# Nanobody design against a Nocardiopsis tyrosine phosphatase domain protein

Target, a tyrosine-specific protein phosphatase domain-containing protein from Nocardiopsis (possibly a single domain of it): MRWGAGEVGIVTVVTNDGFLLPSAPNFRDLGGHRTKEGRTVRDGLLYRSDALHTLTEQERTTYDGFGIRQLIDLRSSHERDRLPDLIPDGAEYTAIGVQRTESAGANFIDLFGDPEQARIAFGDGAAEKYMYEVYRGLVTDTEALDGYRDLVERAAKGPTSLVFHCSAGKDRTGWGAAVLLTILGVDREVVVADYVVSNDRQEATDHWMRLLSQESGLPWEDIQPMTRVKPDYLNSAFALVDQEYGSFDAYVAGGLKLTGATIESLKARMLA

Starting nanobody: EVQLVESGGGLVQAGGSLRLSCVASGIDLSNYFMAWYRQPPGNERDWVATIVRELTDYADSVKGRFTVSRDNAKNTLYLQMNSLEPEDTATYYCWDYIDKIWGQGTLVTVSS

Backbone model:
């Protein structure tokens, strides 16, 4: 049960199949996706990640070498204060909260110290129900609307190439990536496929969460909904967009309040 | 702010012993999953030992010589290193699996 020993030391940045930053394993380029119209999202401009608060010296050299000009932190103030980001050389740092201040993810570990409270919080489908409420909030909450608007505007108009992230890089970041790629014309199937890549980047987290689940007597199926992404979570957010706004384009214009000029600037910048 | 601060490194002759400490703040080590890693000069970081609640595990190269432990009252992780060899020369780091954060490192030099 030795998590990460050889993989941290073996995973290199020289392969397209490896992790670019093993200490932040969900770090990746969103470039390379094709649009329905046959254009391609350019490499080296949009990155997504898990939190970027720690890197080895070799990873720091790689990180600084991407030429990233904006680091956009979607985490709450509590998360940011607890684990401050490493800012790439030459980048602006911007904090953009996309959730209400209250967070159920505030103490997974503390809940395992109290199995009765963990069973109440996560048992009988409660964890999955909570995750659907998280995605509902990413669509409907004022903080989310303002924050994802700001993300798209910075991608379209700010210094070129940016990374945006949350804690695990799966949910808040996952919706942000889904919004950007959908605006750029990437097909829904491809957007969902990119979203689920985060599950391949959660192996260390999954390993120790399974151990905690076993030691706490909590069934893994009660916990897993919080530790992974599921296409149903993302699709529920898209379905809610359709319900509330009538279409994704109407959500962009009316919900995020992005102008056609901003959208055209984003496409001109990001598509080849 | 979560911080991990290692100490106890230094110069030691082969066959000697050192105890490294990793003092944590911003977390409660009693519930955490922790590891020691080491980075030999010019090399990648190598896993040394893990402690998960009461379970411990070790890299083959250090089994029987190194012991990981913790003192929850002091919120401190330890690595007791005995029968040190020149090949144990490295900067030693503690790792927090939950927050995915490295400590600052402490240099151990084992002279022949």
């Amino acid at each position: 049960m030795r998590w990460g020993a050889g993989e941290v030391g073996i995973v290199t940045v020289v392969t397209n199949d490896g992790f670019l930053l093993p200490s932040a394993p969900n770090f990746r380029d969103l470039g390379g996706h094709r649009t329905k119209e046959g254009r391609t999202v350019r490499d080296g401009l949009l990155y997504r990640s898990d939190a970027l608060h720690t890197l080895t010296e070799q990873e720091r050299t790689t990180y600084d070498g991407f030429g990233i000009r904006q680091l956009i932190d979607l985490r709450s103030s509590h998360e940011r204060d607890r684990l401050p980001d490493l800012i790439p050389d030459g980048a602006e740092y911007t904090a953009i909260g996309v959730q209400r201040t209250e967070s159920a993810g505030a103490n997974f570990i503390d809940l395992f110290g109290d199995p009765e409270q963990a069973r109440i919080a996560f048992g009988d489908g409660a964890a999955e129900k909570y995750m659907y409420e998280v995605y509902r909030g990413l669509v409907t909450d004022t903080e989310a609307l303002d924050g994802y608007r700001d993300l798209v505007e910075r991608a379209a108009k700010g210094p070129t190439s940016l990374v945006f992230h949350c804690s695990a890089g799966k949910d808040r970041t996952g919706w942000g990536a889904a919004v950007l790629l959908t605006i750029l014309g990437v097909d829904r199937e491809v957007v969902v496929a990119d979203y689920v890549v985060s599950n391949d980047r959660q192996e260390a987290t999954d390993h120790w969460m399974r151990l905690l689940s076993q030691e706490s007597g909590l069934p893994w199926e009660d916990i897993q909904p919080m530790t992974r992404v599921k296409p149903d979570y993302l699709n529920s957010a898209f379905a809610l967009v359709d319900q509330e706004y009538g279409s994704f384009d109407a959500y962009v214009a009316g919900g995020l309040k992005l102008t056609g000029a901003t959208i055209e600037s984003l496409k001109a910048r990001m598509l080849a | 702010e979560v911080q991990l601060v290692e100490s106890g490194g230094g110069l030691v002759q082969a066959g000697g012993s050192l105890r490294l400490s990793c003092v944590a703040s911003g977390i409660d080590l009693s519930n955490y999953f922790m590891a020691w890693y080491r980075q030999p000069p010019g090399n990648e970081r190598d896993w040394v030992a893990t402690i998960v609640r009461e379970l411990t595990d070790y890299a083959d190269s250090v089994k029987g010589r190194f012991t990981v432990s913790r003192d929850n009252a002091k919120n401190t992780l330890y690595l007791q290193m005995n029968s040190l060899e020149p090949e144990d020369t490295a900067t030693y780091y503690c790792w927090d699996y939950i927050d995915k954060i490295w400590g600052q490192g402490t240099l151990v030099t084992v002279s022949s």

The starting binder spans a hydrophobic helical patch on the target (I109, W208, L211, L212, with E215 at its edge) and a more polar stretch of loops (S23, D50, H53, T54, T56), with target R82 and L83 also in contact. Residues belong to the binder unless marked as the target's, and numbering is sequential rather than by an antibody scheme.

All structures and binding effects here are computed, and none is measured. Each candidate is built on and compared with the baseline, the best design so far.

1. The first candidate carries R53→V and Y58→E in CDR2, and W95→H in CDR3. R53 forms a salt bridge with target E215, Y58 has no stable contact, and W95 grazes target T54. Predicted binding is sharply reduced. The binder shifts, V53 merely rests against target E215, and E58 and H95 make no lasting contact. Losing the charge pair may contribute, as may replacing the bulky tryptophan.

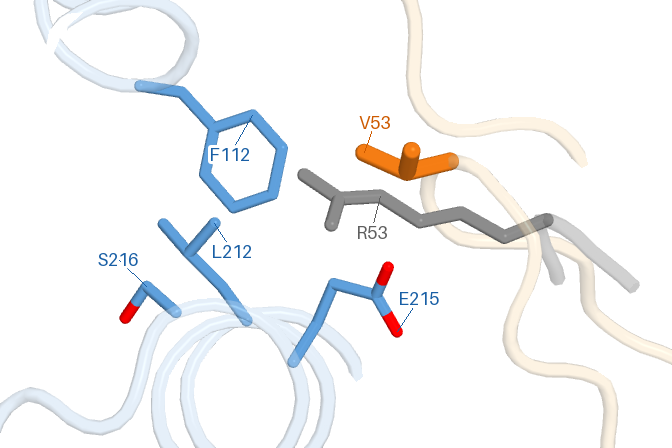
R53→V near target F112, L212 and E215, with the old side chain gray, the new one orange and target residues blue. Only one of the repeated predictions is pictured each time, with dashes for its possible hydrogen bonds; some don't hold up in repeat predictions, and the text doesn't count them.

2. G26→Y and I27→M in CDR1 accompany D57→I and Y58→I in CDR2. The first two original residues brush target R82, while the others have no steady partner. The model finds this candidate far less likely to bind and cannot place it reliably. So little contact is at stake that the interface offers no explanation; altered loop shape is one possibility.

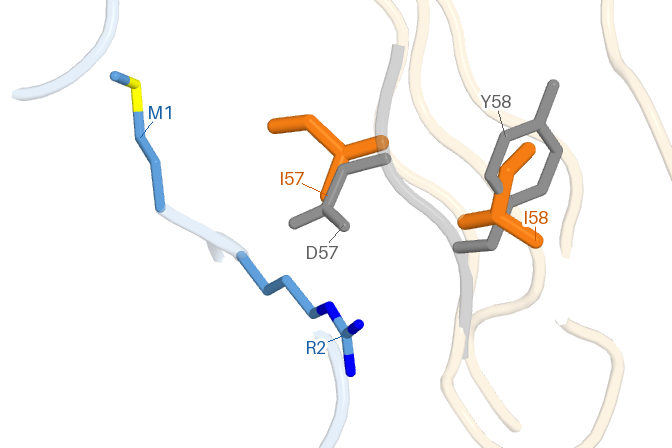
D57→I and Y58→I near target M1 and R2, overlaid on the baseline pose.

3. The mutations are F33→Q (CDR1), L55→I (CDR2), W95→R and I98→G. F33 lies against target W208, L211 and L212, and I98 against target I109 and W208. L55 and W95 only skim target E215 and T54, respectively. Computed binding goes down steeply, with no dependable pose. A polar amide and a glycine probably cover the hydrophobic patch poorly.

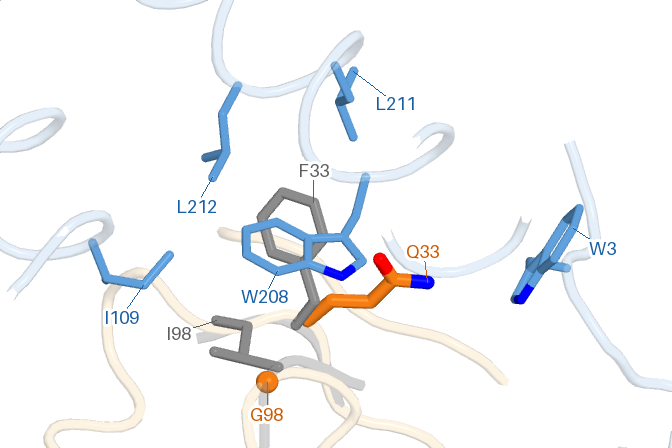
F33→Q and I98→G near target I109, W208, L211 and L212, overlaid on the baseline pose.

4. Y32→E, F33→T and I98→P replace a tyrosine that hydrogen-bonds to target R82 and touches target I109, along with the same two residues on target W208. Predicted binding is greatly reduced, and the model settles on no clear arrangement. Much nonpolar surface is removed, and proline may also distort CDR3.

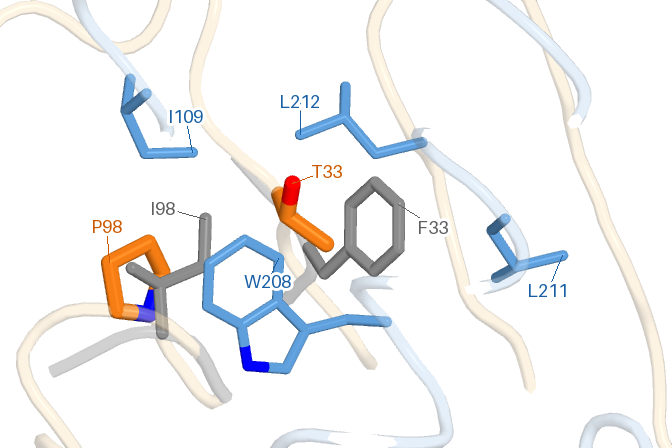
F33→T and I98→P with target I109, W208, L211 and L212.

5. This candidate combines Y32→F, Y97→E and I98→V. Y32 contacts target R82 and I109, Y97 target W3 and W208, and I98 target I109 and W208. By the model, it is much less likely to bind. In a shifted pose, F32 hardly reaches target I109, E97 hydrogen-bonds to target T205, and V98 has no stable contact. A carboxylate is probably a poor substitute for a ring beside target W208.

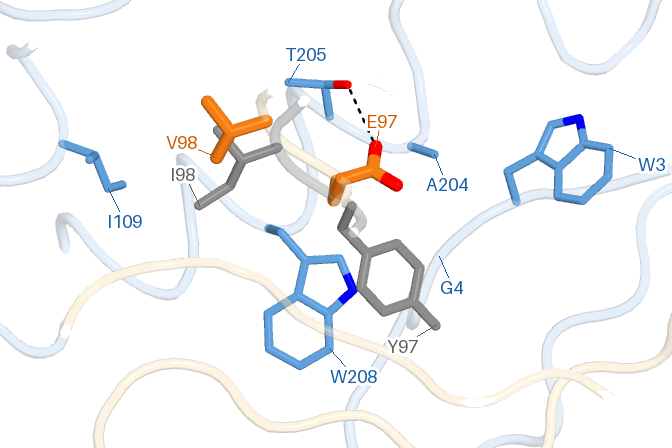
Y97→E and I98→V with target W3, I109, T205 and W208.

6. L29→Y changes a CDR1 residue with no steady contact. K100→R changes a CDR3 lysine that pairs with target D50 and bonds through its backbone to target H53. Predicted binding is improved, and both mutations enter the baseline. R100 keeps those interactions and adds hydrogen bonds to the backbone of target S23 and A51, although Y32 loses its bond to target R82. Y29 has no stable partner, so arginine's extra hydrogen-bond donors are the likelier, though unproven, explanation.

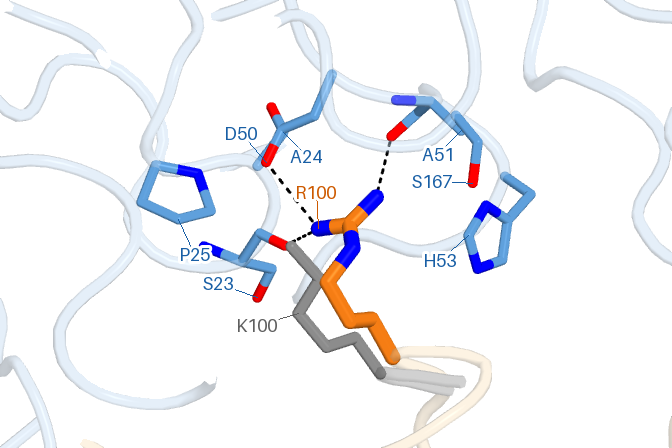
K100→R among target S23, D50, A51 and H53.

7. Next come Y32→D, Y97→L and I98→V. In this baseline Y32 has no lasting contact, Y97 touches target I10 and W208, and I98 touches target I109. Computed binding goes down by a large margin. L97 still meets target W208 and V98 target I109, while D32 has no partner. The binder shifts and its N-terminus loses contacts with target R82 and P84, but the contacts do not clearly account for the drop.

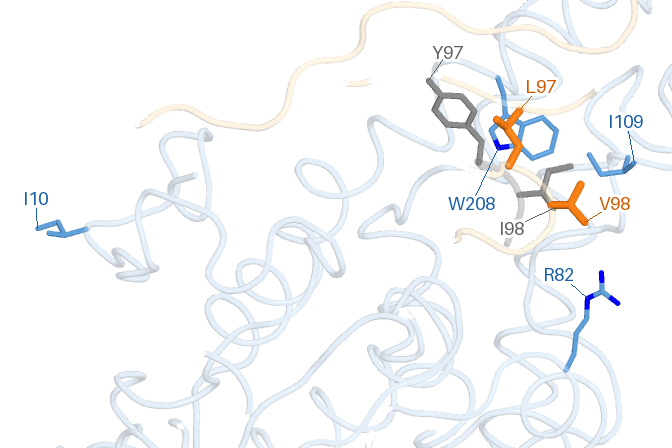
Y97→L and I98→V with target I10, R82, I109 and W208.

8. D28→T, L55→V and Y97→L are made together. D28 in CDR1 sits near the like-charged target D110, L55 rests on target E215, and Y97 on target I10 and W208. The candidate is more likely to bind, by the model, and becomes the baseline. T28 hydrogen-bonds to target R82, V55 reaches target L211 as well as E215, and L97 stays on target W208. The pose moves, giving up N-terminal contacts but letting Y29 bond to target D110. Relief of charge repulsion plausibly helps CDR1 settle there.

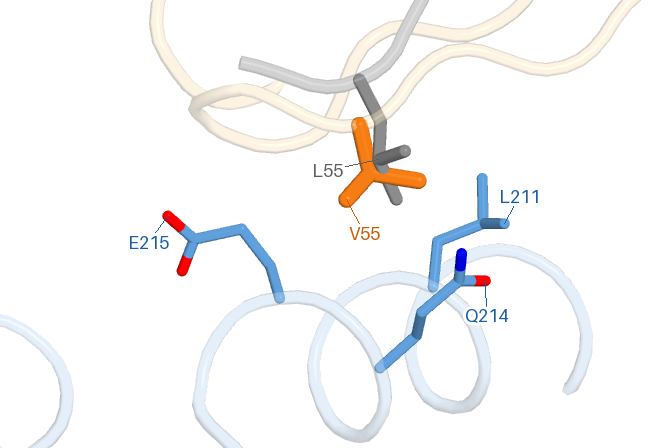
L55→V with target L211, Q214 and E215.

9. T28→Q, N31→V and Y32→D in CDR1 join I98→V. T28 hydrogen-bonds to target R82, N31 and Y32 lack steady contacts, and I98 touches target I109 and W208. Computed binding goes up, and all four are carried forward. Q28 lies against target R82, V98 keeps only target W208, and V31 and D32 have no stable partners. These contacts do not explain the gain. The baseline now holds every mutation from candidate 7, suggesting that their effect depends on the surrounding sequence.

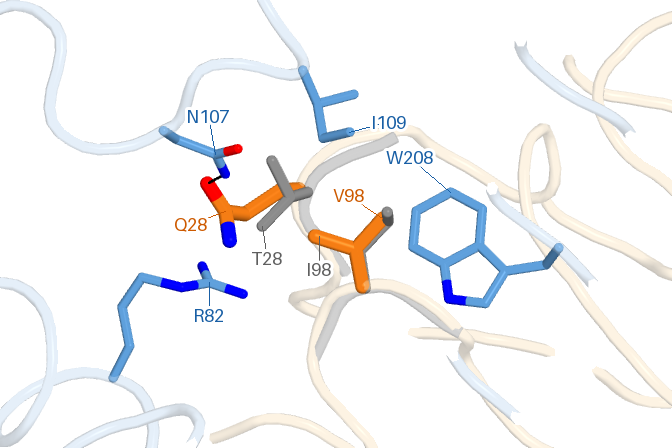
I98→V and T28→Q with target R82, N107, I109 and W208.

10. The mutations are R53→K, D57→L, L97→M and D99→I. R53 pairs with target E215 and bonds to the backbone of target F112, while D57 bonds to target H207. L97 touches target W208, and D99 forms a salt bridge with target R82. Predicted binding is strongly reduced. M97 stays on target W208 in a shifted pose, but both salt bridges and the bonds to target F112 and H207 disappear. Those polar losses are the probable cost; even lysine does not reproduce arginine's interactions here.

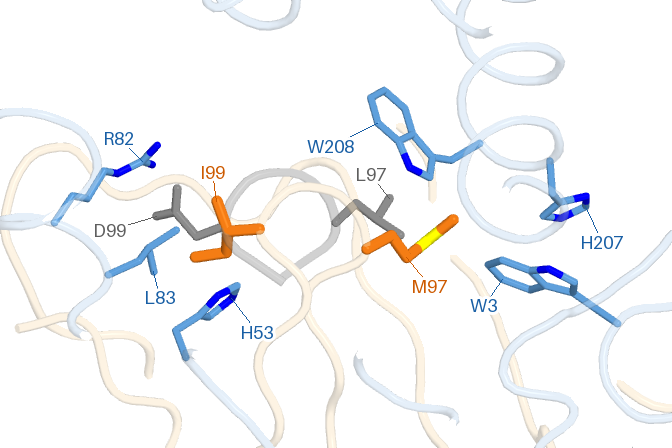
D99→I and L97→M with target H53, R82, L83 and W208.

11. D57→T alters a contact with target H207 and L211, and R100→T one with target D50, S23 and H53. The model rates binding as far less likely. T57 retains only target L211, and T100 only the backbone bond to target H53. Threonine at 100 is neutral and probably too short to serve these loops, though the bond lost at 57 may matter too.

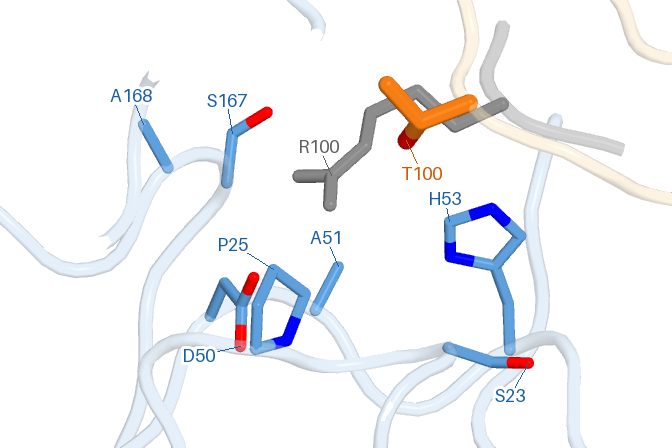
R100→T with target S23, D50, A51 and H53.

12. This candidate has G26→A, Y29→F, R53→F and V55→T. G26 bonds through its backbone to target R82, and Y29 hydrogen-bonds to target N107 and D110. R53 engages target F112 and E215, and V55 lies on target L211, Q214 and E215. Computed binding goes down. A26 and F29 lose steady contact, while F53 spreads over target F112, G113 and L212 and T55 bonds to target E215. The gains apparently fail to offset losing the salt bridge and the CDR1 bonds, including those of the tyrosine hydroxyl.

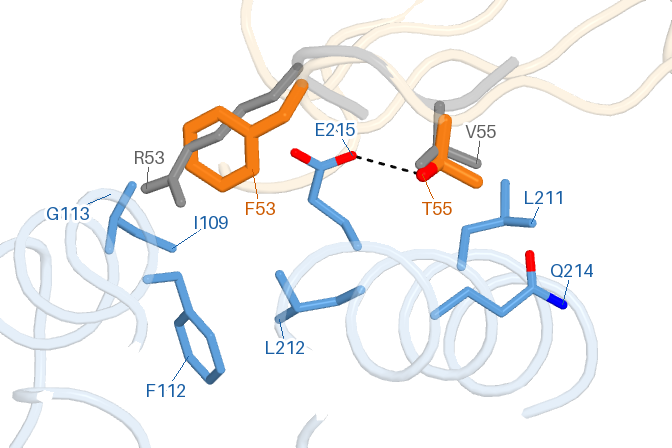
R53→F and V55→T with target F112, G113, L211, L212 and E215.

13. L97→M changes a residue on target W208, and R100→S the arginine bound to target D50, S23 and H53. Predicted binding is reduced. M97 remains on target W208, whereas S100 keeps just the backbone bond to target H53. As in candidate 11, the missing arginine interactions are a likely cause.

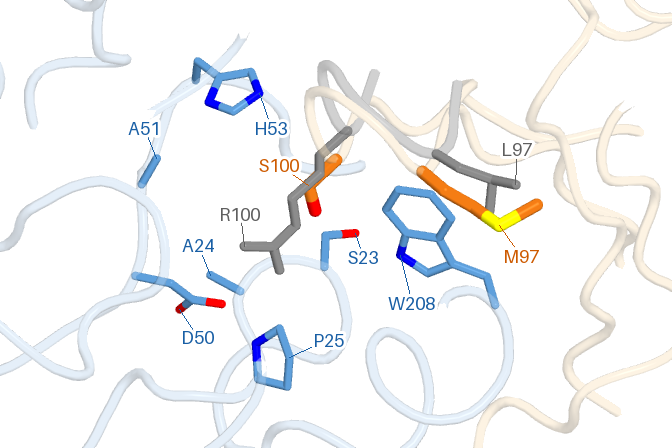
R100→S and L97→M with target S23, D50, H53 and W208.

14. F33→V, W95→P and L97→A replace residues touching, respectively, target I109 and W208, target T54, and target W208. By the model, the result is less likely to bind. V33 and A97 still reach target W208, but P95 has no stable contact, and the bonds from Y29 to target D110 and R100 to target S23 lapse. Smaller side chains may support the neighboring loops less well.

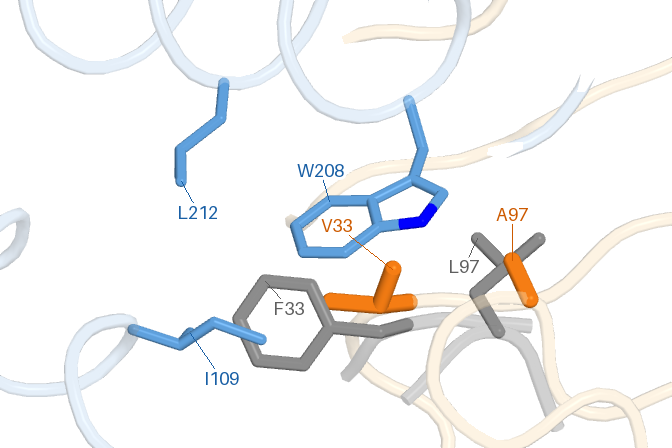
F33→V and L97→A with target I109, W208 and L212.

15. Q28→T, Y29→S, D32→F and V55→A are combined. Q28 rests on target R82, Y29 engages target N107, I109 and D110, D32 has no partner, and V55 touches target L211, Q214 and E215. Computed binding goes down. T28 bonds to target R82, but S29 and F32 make no steady contact and A55 loses target Q214. Serine is probably too short to stand in for tyrosine.

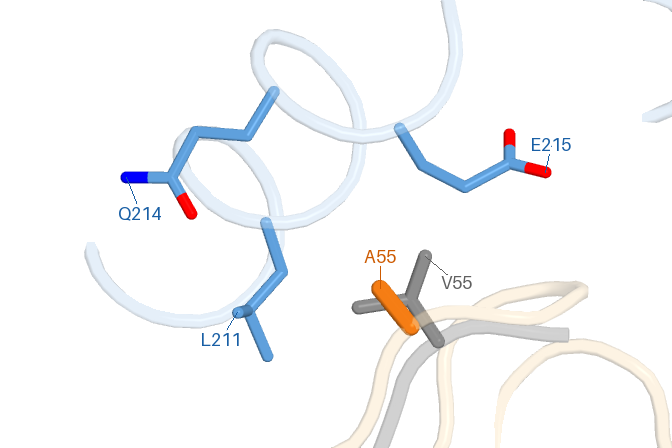
V55→A with target L211, Q214 and E215.

16. Q28→T and Y29→S, at the same contacts with target R82, N107, I109 and D110, now come with L97→F and V98→I, where both old residues touch target W208. Predicted binding is reduced. T28 bonds to target R82, F97 stays on target W208, and I98 adds target I109, which S29 scarcely reaches. The added bulk in CDR3 does not appear to make up for the lost tyrosine.

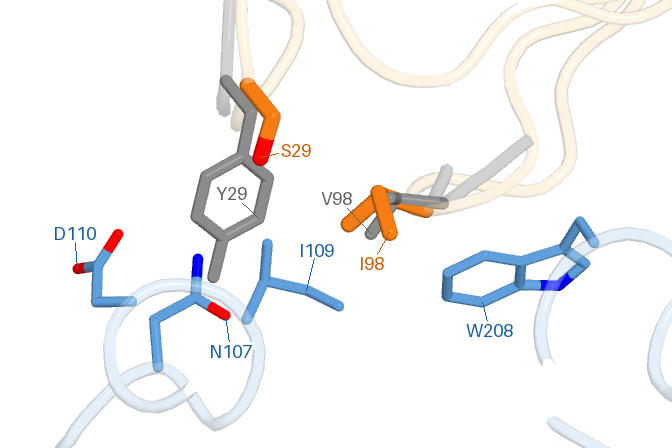
Y29→S and V98→I with target N107, I109, D110 and W208.

17. Y29→L is made with W95→Y, L97→M and I101→S. Y29 bonds to target N107 and D110, W95 rests on target T54, L97 on target W208, and I101 on target H53, T54 and L83. The model finds the candidate much less likely to bind. L29 and Y95 only graze the target, M97 keeps target W208, and S101 trades its packing for a hydrogen bond to target H53. Weakening CDR1 and CDR3 together probably explains the size of the drop.

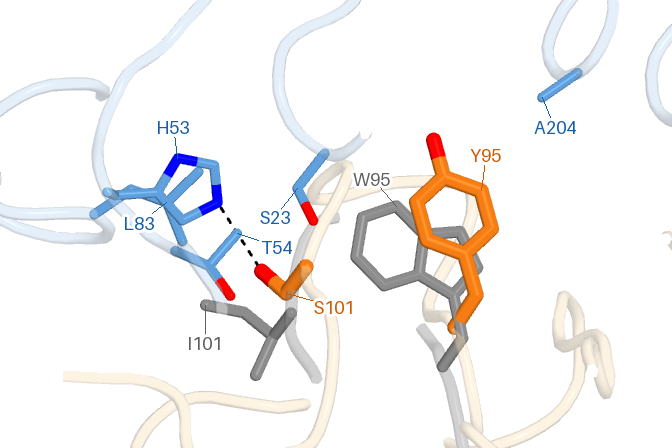
I101→S and W95→Y with target S23, H53, T54, L83 and A204.

The best design is candidate 9: EVQLVESGGGLVQAGGSLRLSCVASGIQYSVDFMAWYRQPPGNERDWVATIVREVTDYADSVKGRFTVSRDNAKNTLYLQMNSLEPEDTATYYCWDLVDRIWGQGTLVTVSS

It differs from the start by D28→Q, L29→Y, N31→V, Y32→D, L55→V, Y97→L, I98→V and K100→R. Its predicted binding is greatly improved, and its interface is modelled with confidence.

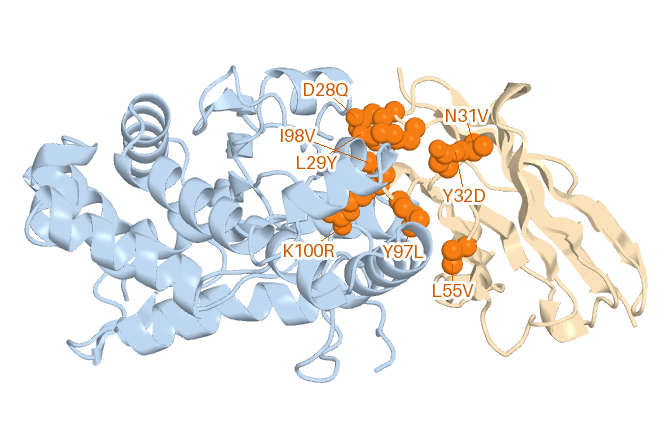
The final complex, with the target pale blue, the binder pale orange and changed side chains as orange spheres.

No mutation is tested alone, so preferences at individual positions are inferences. On the target's polar loops, the predictions favor arginine at 100 for target D50 and the S23 backbone, flanked by an acidic D99 for target R82 and a hydrophobic I101 for target H53, T54 and L83. W95 is best kept beside target T54. In CDR1 they favor a neutral polar residue at 28 and a tyrosine at 29 that can bond to target N107 and D110.

Around target W208 and L211, the predictions favor nonpolar cover from F33, V52, V55, L97 and V98, edged by R53 pairing with target E215 and D57 bonding to target H207. They disfavor an acid at 28 near target D110, charged or very small residues over the hydrophobic patch, short replacements at 29 or 100, and giving up salt bridges for extra packing.